Researcher: What surface of the target does this nanobody cover?

Modeller: It lies across a patch of strands and adjoining loops on a phage-related protein from Xanthomonadaceae. The structures and binding effects here are all predictions, not experimental measurements.

Researcher: These are the sequences, numbered sequentially along each chain rather than by an antibody scheme.

Target: MSADAIFADAAVDLFAEQGVPATVRRGKDAPVAVTIIVQRNQERLGNYGVAVSCVDTVAFLVAAWTPQSGDVVVWTDLLGTHTRKVDGLPANDGFVATAVLHG

Starting nanobody: QVQLQESGGGLVQAGGSLRLSCAASGSTSGIVVTGWYRQAPGKQRELVAAILAGNITFYANSVKGRFTISRDNAANTVYLQMNSLKPEDTAVYYCNVSQLDDDDDQEQYWGQGTQVTVSS

Folding the sequences together gives this model.
Amino acid sequence: MSADAIFADAAVDLFAEQGVPATVRRGKDAPVAVTIIVQRNQERLGNYGVAVSCVDTVAFLVAAWTPQSGDVVVWTDLLGTHTRKVDGLPANDGFVATAVLHG
Amino acid sequence: QVQLQESGGGLVQAGGSLRLSCAASGSTSGIVVTGWYRQAPGKQRELVAAILAGNITFYANSVKGRFTISRDNAANTVYLQMNSLKPEDTAVYYCNVSQLDDDDDQEQYWGQGTQVTVSS
């Protein structure tokens, strides 16, 4: 098994265990069903390397969706229904892309 | 602006069924999710079911297999079919809608609620 196949399998396993169903939409395009991982209250470092805010993040399997700023993500969990926008440039390792959710 | 009207609540015996409706009117384009919540006396409001674009659905564990959420886009109406009702389902049921404007900023709207009472 290649290294890329090992990392892809690990990413799929992570999303199978921790992911929630969602839709993502870009502009006026039809929404796409995806599985996402949401993390809340992550520290965001400022210009001085000191935490200046907390942000929520959303992660996608790159094979399913590569997020861009302005994408609208909708999901539901025990806390309720959530509609949030992707903010800024995602961090992308080729298997998982992680973006900040606009406040 | 979106206005929501719930209907279909009432009194029913345990084991019975009810169908709730949430009709949306006004400027309804851009609705991205509709959810049903409920609040029993002395308890916090809780999400019961939701329907997203692409007919992706969510159900609270306490209602899975008994409740079904569906949508009629032509009528701008979302339904909650409630089967095998139990006394613990007694609550006021509220519809909630999230809508995006032209800038993809969201607004949420709530209905006034409809009472569901399940007697033993």

Each trial is compared with the reference, the best design so far. Suppose I say that swapping binder Phe58 to Arg impairs predicted recognition of the target. True?

Modeller: True, and severely. Phe58, in CDR2, rests against target Thr76, Asp77 and Leu78. With arginine, no reliable complex emerges. A long, charged side chain may suit this partly nonpolar spot poorly, despite the nearby aspartate.

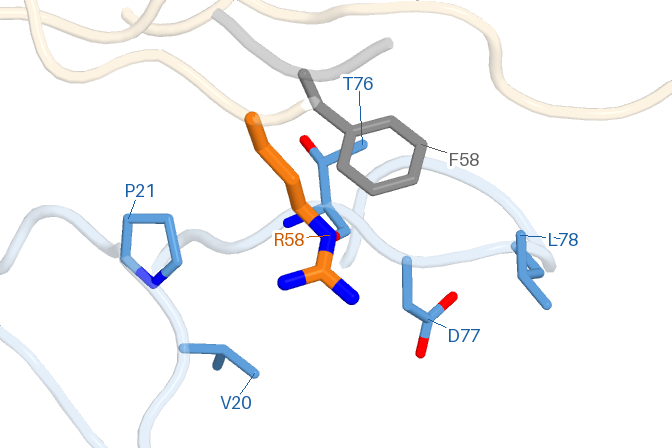
Phe58 to Arg near target Thr76, Asp77 and Leu78, with the old side chain gray, the new one orange and target residues blue. Only one of the repeated predictions is pictured each time, with dashes for its possible hydrogen bonds; the text goes by what most predictions agree on, which may be fewer bonds.

Researcher: How does Phe58 to Leu fare against the reference?

Modeller: Far worse in the prediction, with no dependable placement on the target. Leucine is nonpolar too, so hydrophobicity alone apparently cannot replace the ring's fit against target Thr76 through Leu78.

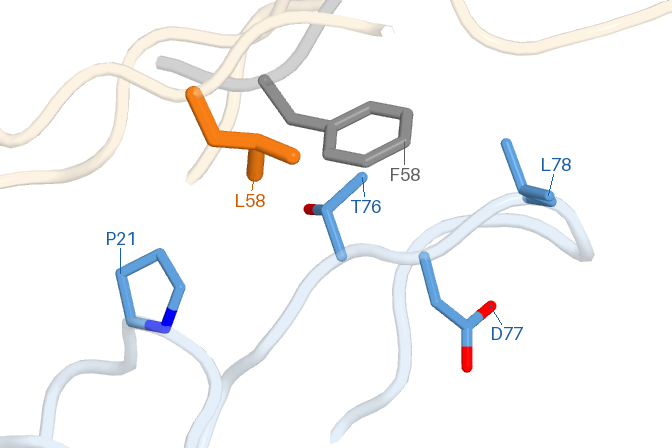
Phe58 to Leu beside target Pro21, Thr76, Asp77 and Leu78.

Researcher: Does Leu100 to Pro, in CDR3, reduce predicted affinity?

Modeller: Yes, it seems to fall sharply. Leu100 leans on target Val72, while the proline variant has no convincing binding mode. Proline shortens the side chain and restricts the backbone, either of which could unsettle this loop.

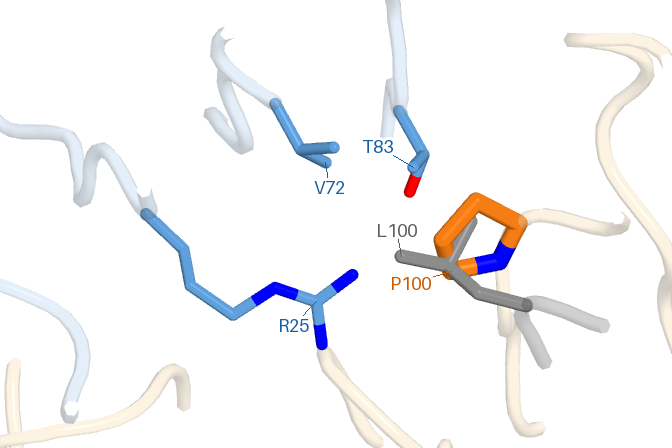
Leu100 to Pro near target Arg25, Val72 and Thr83.

Researcher: Is the predicted effect of Phe58 to Gln positive, negative or null?

Modeller: Strongly negative. The docking becomes uncertain. A flexible, polar amide is probably a poor substitute for the ring's broad contact with target Thr76 through Leu78.

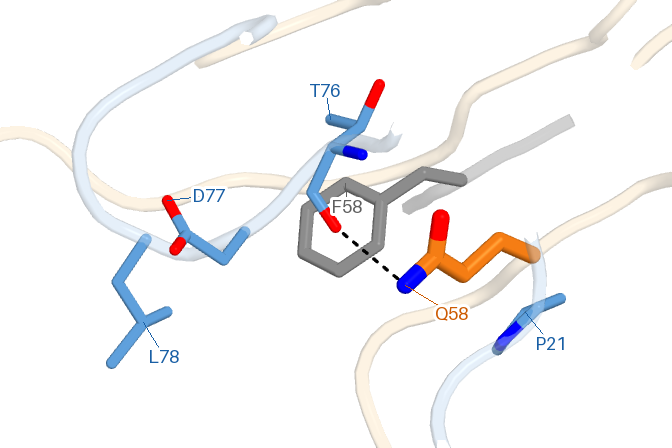
Phe58 to Gln alongside target Thr76, Asp77 and Leu78.

Researcher: With Leu52 to Ile in CDR2, is binding expected to be tighter or looser?

Modeller: Much looser, by the prediction. Leu52 fits against target Ala22, Thr23 and Val74, but isoleucine yields no trustworthy pose. The two are the same size, so branching closer to the backbone may be what spoils the fit.

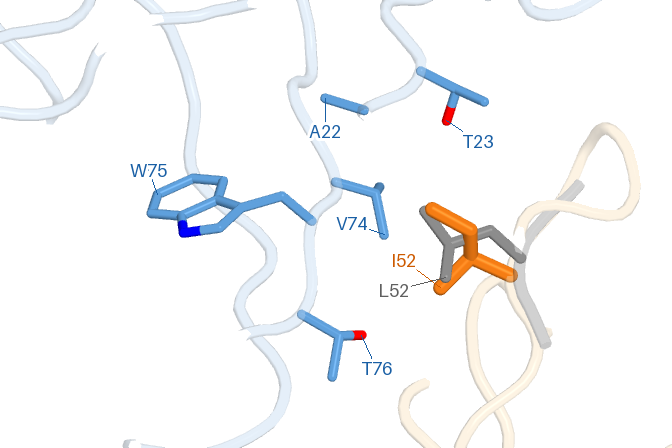
Leu52 to Ile among target Ala22, Thr23 and Val74.

Researcher: My claim is that Leu100 to Ile impairs predicted recognition. True?

Modeller: True, it is plainly impaired. Isoleucine retains target Val72 and also reaches Arg25 and Thr83. However, binder Asp103 loses its backbone hydrogen bond to target Lys85, Asp105 loses its salt bridge to that lysine, and Asp104 leaves target Val72. Those losses along the loop may outweigh the local gain.

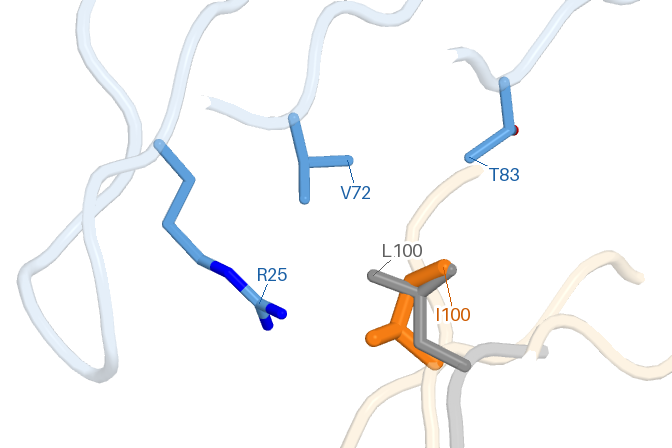
Leu100 to Ile with target Arg25, Val72 and Thr83.

Researcher: How does Phe58 to Pro compare with the reference?

Modeller: It is predicted to fare better, and becomes the new reference. Proline meets target Pro21 in place of Thr76 through Leu78, and the nanobody shifts. Its framework Tyr37 gains hydrogen bonds to the backbone of target Asp77 and Gly80 and touches Leu78. Binder Val32, Leu47 and Asp103 give up contacts with target Val74, Gly80 and Lys85, respectively. A compact, rigid residue may allow a seating that the longer replacements do not.

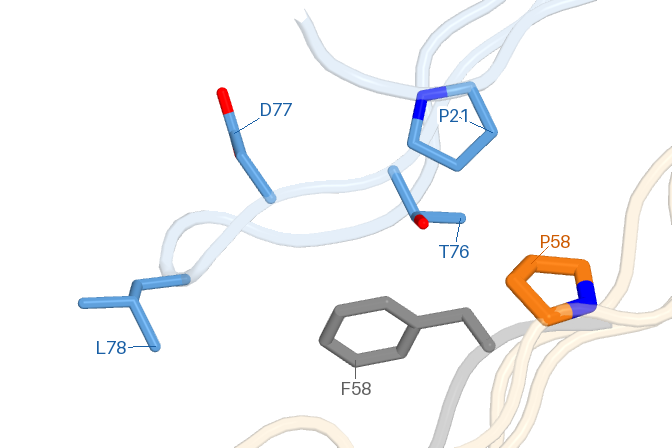
Phe58 to Pro near target Pro21, Thr76, Asp77 and Leu78.

Researcher: Does binder Val32 to Ile, in CDR1, lower predicted affinity?

Modeller: Yes, it appears to drop steeply. In the reference this valine only grazes target Val74 and Thr83, yet adding one carbon leaves no reliable complex. Such light contacts do not explain so large an effect.

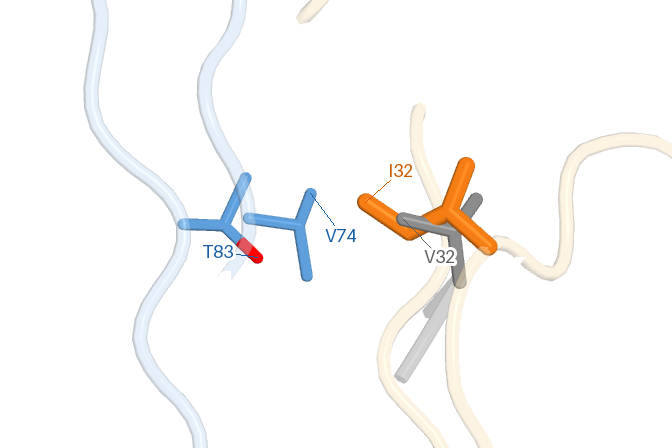
Binder Val32 to Ile near target Val74 and Thr83.

Researcher: For Gln106 to Glu in CDR3, is the modelled effect positive, negative or null?

Modeller: Essentially null, so glutamine stays. It hydrogen-bonds to target His82 and the backbone of Thr83, and lies against His82 and Arg84. Glutamate, which lacks the amide donor, simply rests on Thr83. The pose moves, and binder Tyr37 loses its recent gains, while Val32, Leu47 and Ile56 pick up target Val74, Gly80 and Pro21, respectively. These changes may cancel.

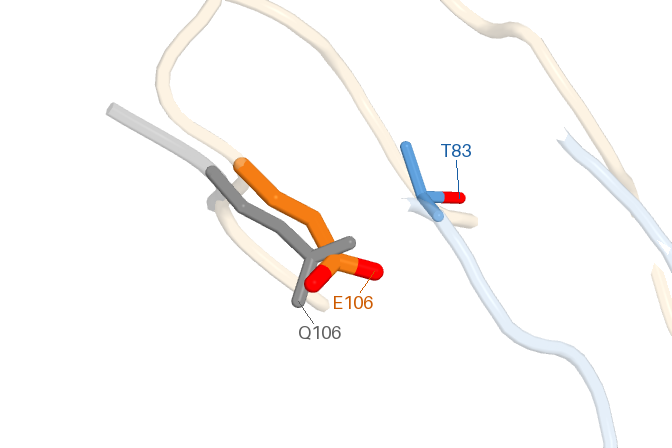
Gln106 to Glu at target Thr83, with the old binder laid onto the new pose.

Researcher: Should Asn96 to Tyr, at the base of CDR3, bind more tightly or more loosely in the model?

Modeller: Far more loosely, with no credible docking predicted. Asn96 sits against target Gly80 and Thr81, hydrogen-bonding to both the side chain and backbone of Thr81. A bulky ring probably cannot reproduce that close polar fit.

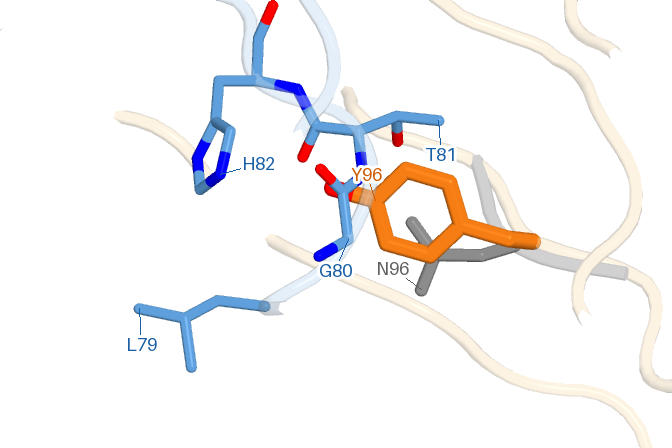
Asn96 to Tyr near target Gly80 and Thr81, with the variant laid onto the earlier design's pose.

Researcher: Ala53 to Glu, in CDR2, would impair predicted recognition. True?

Modeller: Not true; predicted recognition improves. Alanine touches only target Pro31. Glutamate keeps that contact, extends to Val74 and Arg25, and forms a salt bridge with the arginine. Its carbon stem seems to suit the nonpolar surface while its tip meets an opposite charge. Glu53 joins Pro58 in the reference.

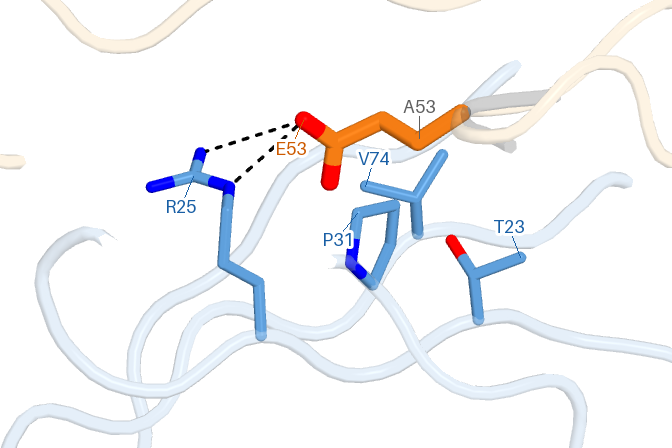
Ala53 to Glu with target Arg25, Pro31 and Val74.

Researcher: How does Leu52 to Ile fare on this updated reference?

Modeller: Far worse, according to the prediction. Isoleucine holds target Thr23 and Val74 but exchanges Ala22 for Trp75. The nanobody shifts, with Tyr37 losing its links to target Asp77, Leu78 and Gly80 and bonding to Thr81, while Leu47 settles on Gly80 and Thr81. The penalty in both backgrounds suggests that leucine's particular shape matters.

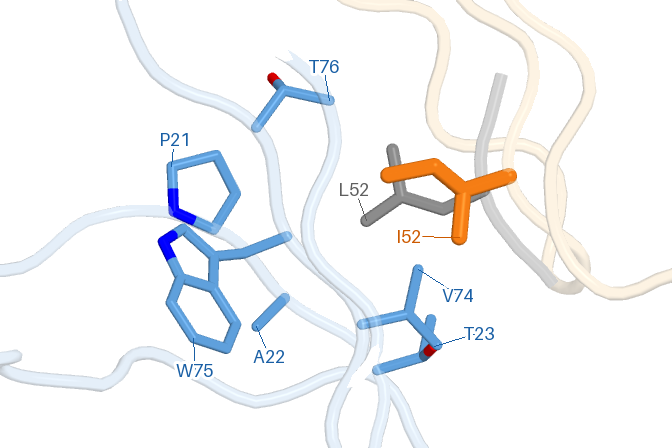
Leu52 to Ile near target Ala22, Thr23, Val74 and Trp75.

Researcher: Does Ser98 to Thr, in CDR3, reduce computed affinity?

Modeller: No, it seems steady, and serine is kept. Ser98 hydrogen-bonds along target Thr81, His82 and Thr83, whereas threonine merely touches Thr83. In the shifted pose, binder Tyr37 loses its links to target Asp77, Leu78 and Gly80, but Leu47 gains Gly80 and Thr81, and Ile56 gains Pro21. That packing may offset the missing bonds.

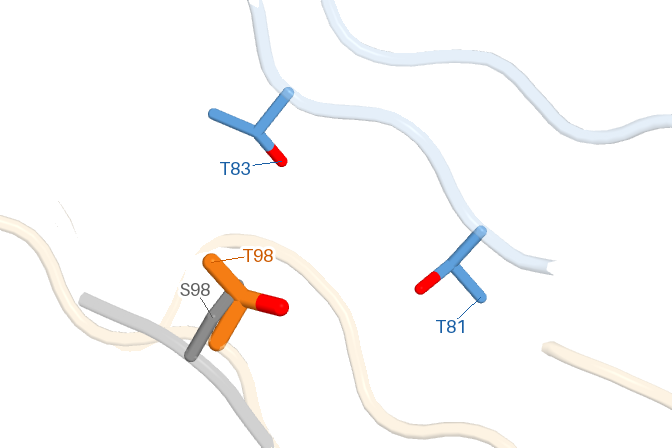
Ser98 to Thr beside target Thr81 and Thr83, with the old binder laid onto the new pose.

Researcher: Is the expected effect of Glu53 to Trp positive, negative or null?

Modeller: Heavily negative, as modelled. Tryptophan covers more of the target, adding Thr23 and Val72, but cannot form the salt bridge to Arg25. Binder Gln106 gains target Thr83, while Tyr37, Leu52 and Pro58 lose Leu78, Thr23 and Pro21, respectively. Extra bulk appears not to make up for the charge pair and may disturb neighbours.

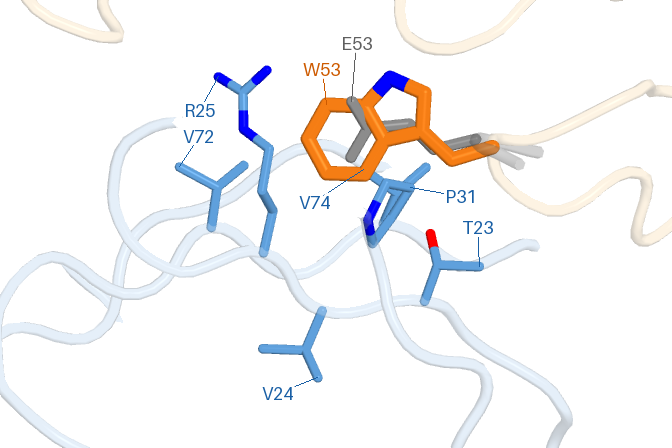
Glu53 to Trp among target Thr23, Arg25, Pro31, Val72 and Val74.

Researcher: Is Glu53 to Tyr predicted to bind more tightly or more loosely?

Modeller: Much more loosely in the prediction. Tyrosine retains only target Pro31, giving up Val74 and the salt bridge, and binder Ser98 loses a hydrogen bond to the backbone of target Thr81. Both aromatic results suggest that this position benefits from a negative charge.

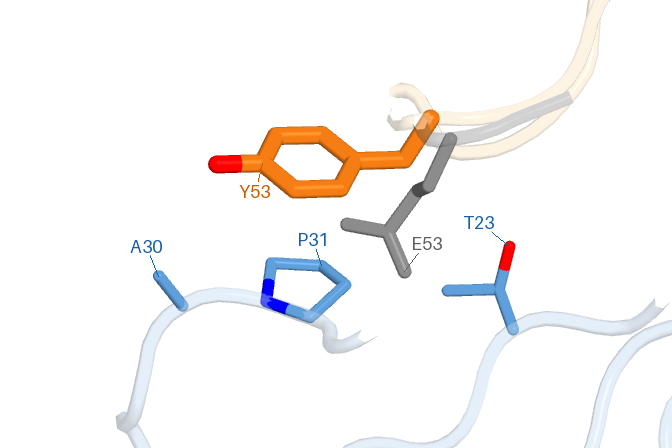
Glu53 to Tyr near target Thr23, Ala30 and Pro31, with the old binder laid onto the new pose.

Researcher: Say Asp105 to Gly, in CDR3, impairs predicted recognition. True?

Modeller: Not true; it stays about level in the prediction, and the reference is unchanged. Here Asp105 hydrogen-bonds to target His102, whereas glycine just brushes the terminal Gly103. Binder Asp103 also loses its backbone bond to His102, but Asp104 moves against that histidine, Ser98 gains a backbone bond to target Thr83, and Leu100 reaches Arg84. The loop seems able to redistribute its contacts.

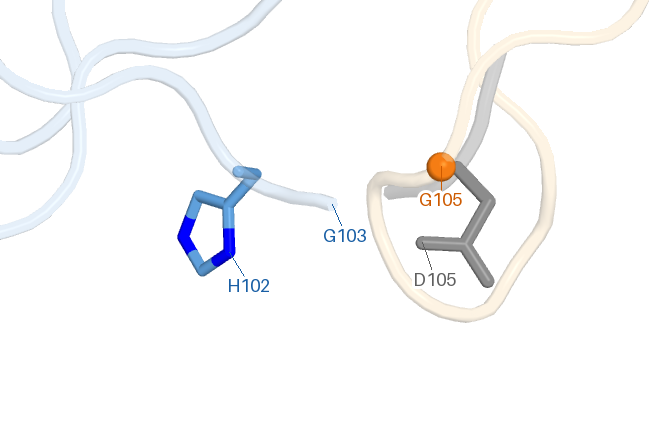
Asp105 to Gly near target His102 and Gly103.

Researcher: How does Leu100 to Arg fare beside the reference?

Modeller: About equally in the model, so leucine remains. It now rests on target Thr83. Arginine keeps that contact, adds a hydrogen bond there and reaches Val72, but brings its positive charge close to target Arg25. Binder Val32 and Leu52 gain target Thr83 and Trp75, while Ser98 loses bonds to Thr83 and Tyr37 leaves Leu78. The gains and costs plausibly balance.

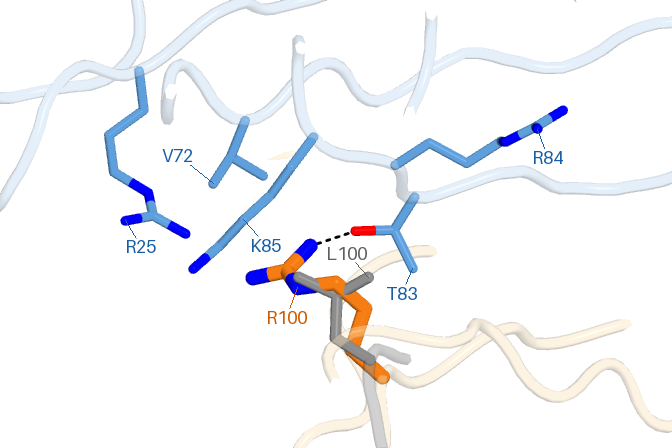
Leu100 to Arg near target Arg25, Val72 and Thr83.

Researcher: Does Gly35 to Val, at the end of CDR1, reduce predicted affinity?

Modeller: Yes, it seems to decrease greatly. Glycine hardly touches target Thr81, and valine only skims Thr76 and Thr81. The pose changes, with binder Tyr37 losing target Asp77, Leu78 and Gly80, although Ile56 gains Pro21 and Gln106 bonds to Thr83. Similar shifts cost little in other trials, so the contacts leave this unexplained. Valine may crowd the binder itself.

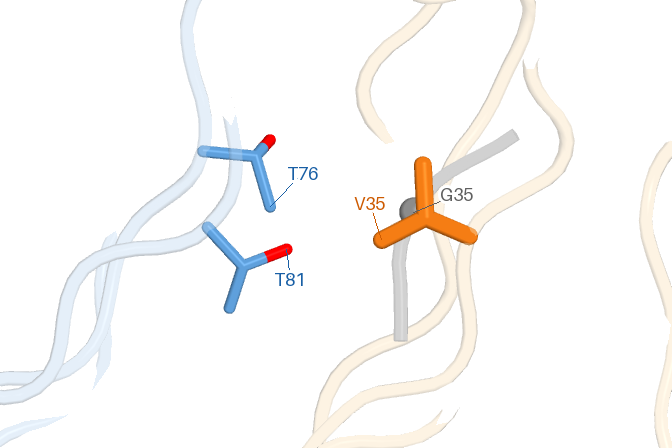
Gly35 to Val beside target Thr76 and Thr81.

Researcher: Is the predicted effect of Gly54 to Leu, in CDR2, positive, negative or null?

Modeller: Positive, and the swap is kept. Glycine scarcely reaches target Pro31, whereas leucine spreads over target Pro31, Val32 and Ala33, probably burying nonpolar surface that was left open. The nanobody shifts, and Tyr37 trades its links to target Asp77, Leu78 and Gly80 for a hydrogen bond to Thr81, while Leu47 gains Gly80 and Thr81. Those earlier Tyr37 links therefore look dispensable.

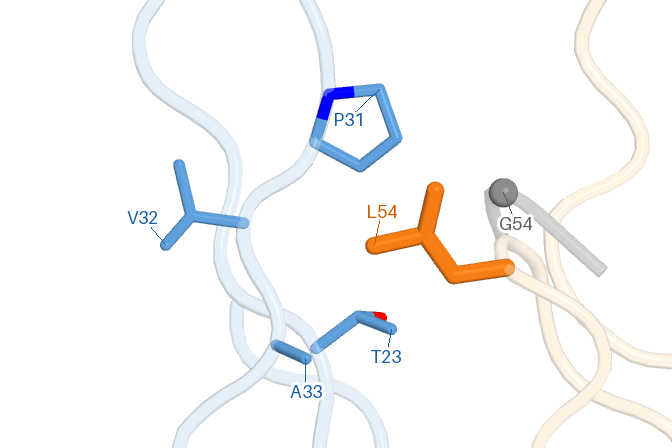
Gly54 to Leu against target Pro31, Val32 and Ala33.

Researcher: Which design comes out best overall?

Modeller: The one carrying Phe58 to Pro, Ala53 to Glu and Gly54 to Leu, all in CDR2. It is predicted to bind far better than the starting nanobody, with a confidently modelled interface.

Final nanobody: QVQLQESGGGLVQAGGSLRLSCAASGSTSGIVVTGWYRQAPGKQRELVAAILELNITPYANSVKGRFTISRDNAANTVYLQMNSLKPEDTAVYYCNVSQLDDDDDQEQYWGQGTQVTVSS

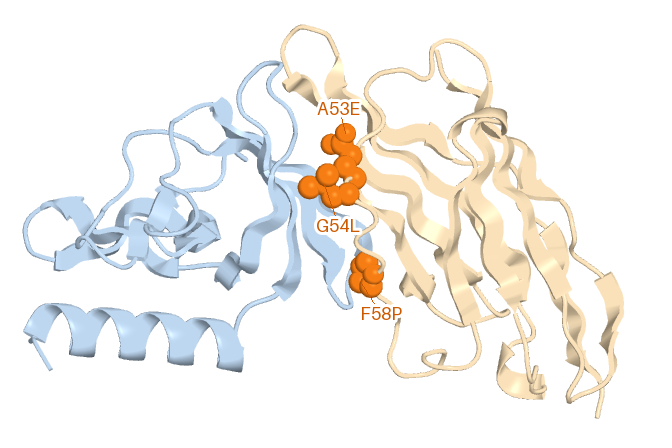
The whole final complex, with the target pale blue, the binder pale orange and the side chains that differ from the start as orange spheres.

Researcher: What does this target want from a binder?

Modeller: The predictions favor a closely fitted, mostly nonpolar CDR2. Leu52 covers target Ala22, Thr23 and Val74, Leu54 covers Pro31 through Ala33, Ile56 meets Pro21 and Ala33, and compact Pro58 ends up against Thr76. Position 53 does best with a negative side chain that reaches target Arg25.

Around that core, binder Val32 and Val33 meet target Val74, and framework Tyr37 and Leu47 hold Gly80 and Thr81. In CDR3, Leu100 and Asp104 rest on target Val72, Ser98 and Gln106 meet Thr83, and Asp103 and Asp105 engage Lys85. Some of these contacts look flexible, since Thr98, Arg100, Gly105 and Glu106 are each tolerated without a predicted gain.

The predictions argue against enlarging binder Val32, Gly35 or Asn96, and against isoleucine at 52, aromatics at 53, proline or isoleucine at 100, and arginine, leucine or glutamine at 58. They favor matching shape and charge over simply touching more of the target.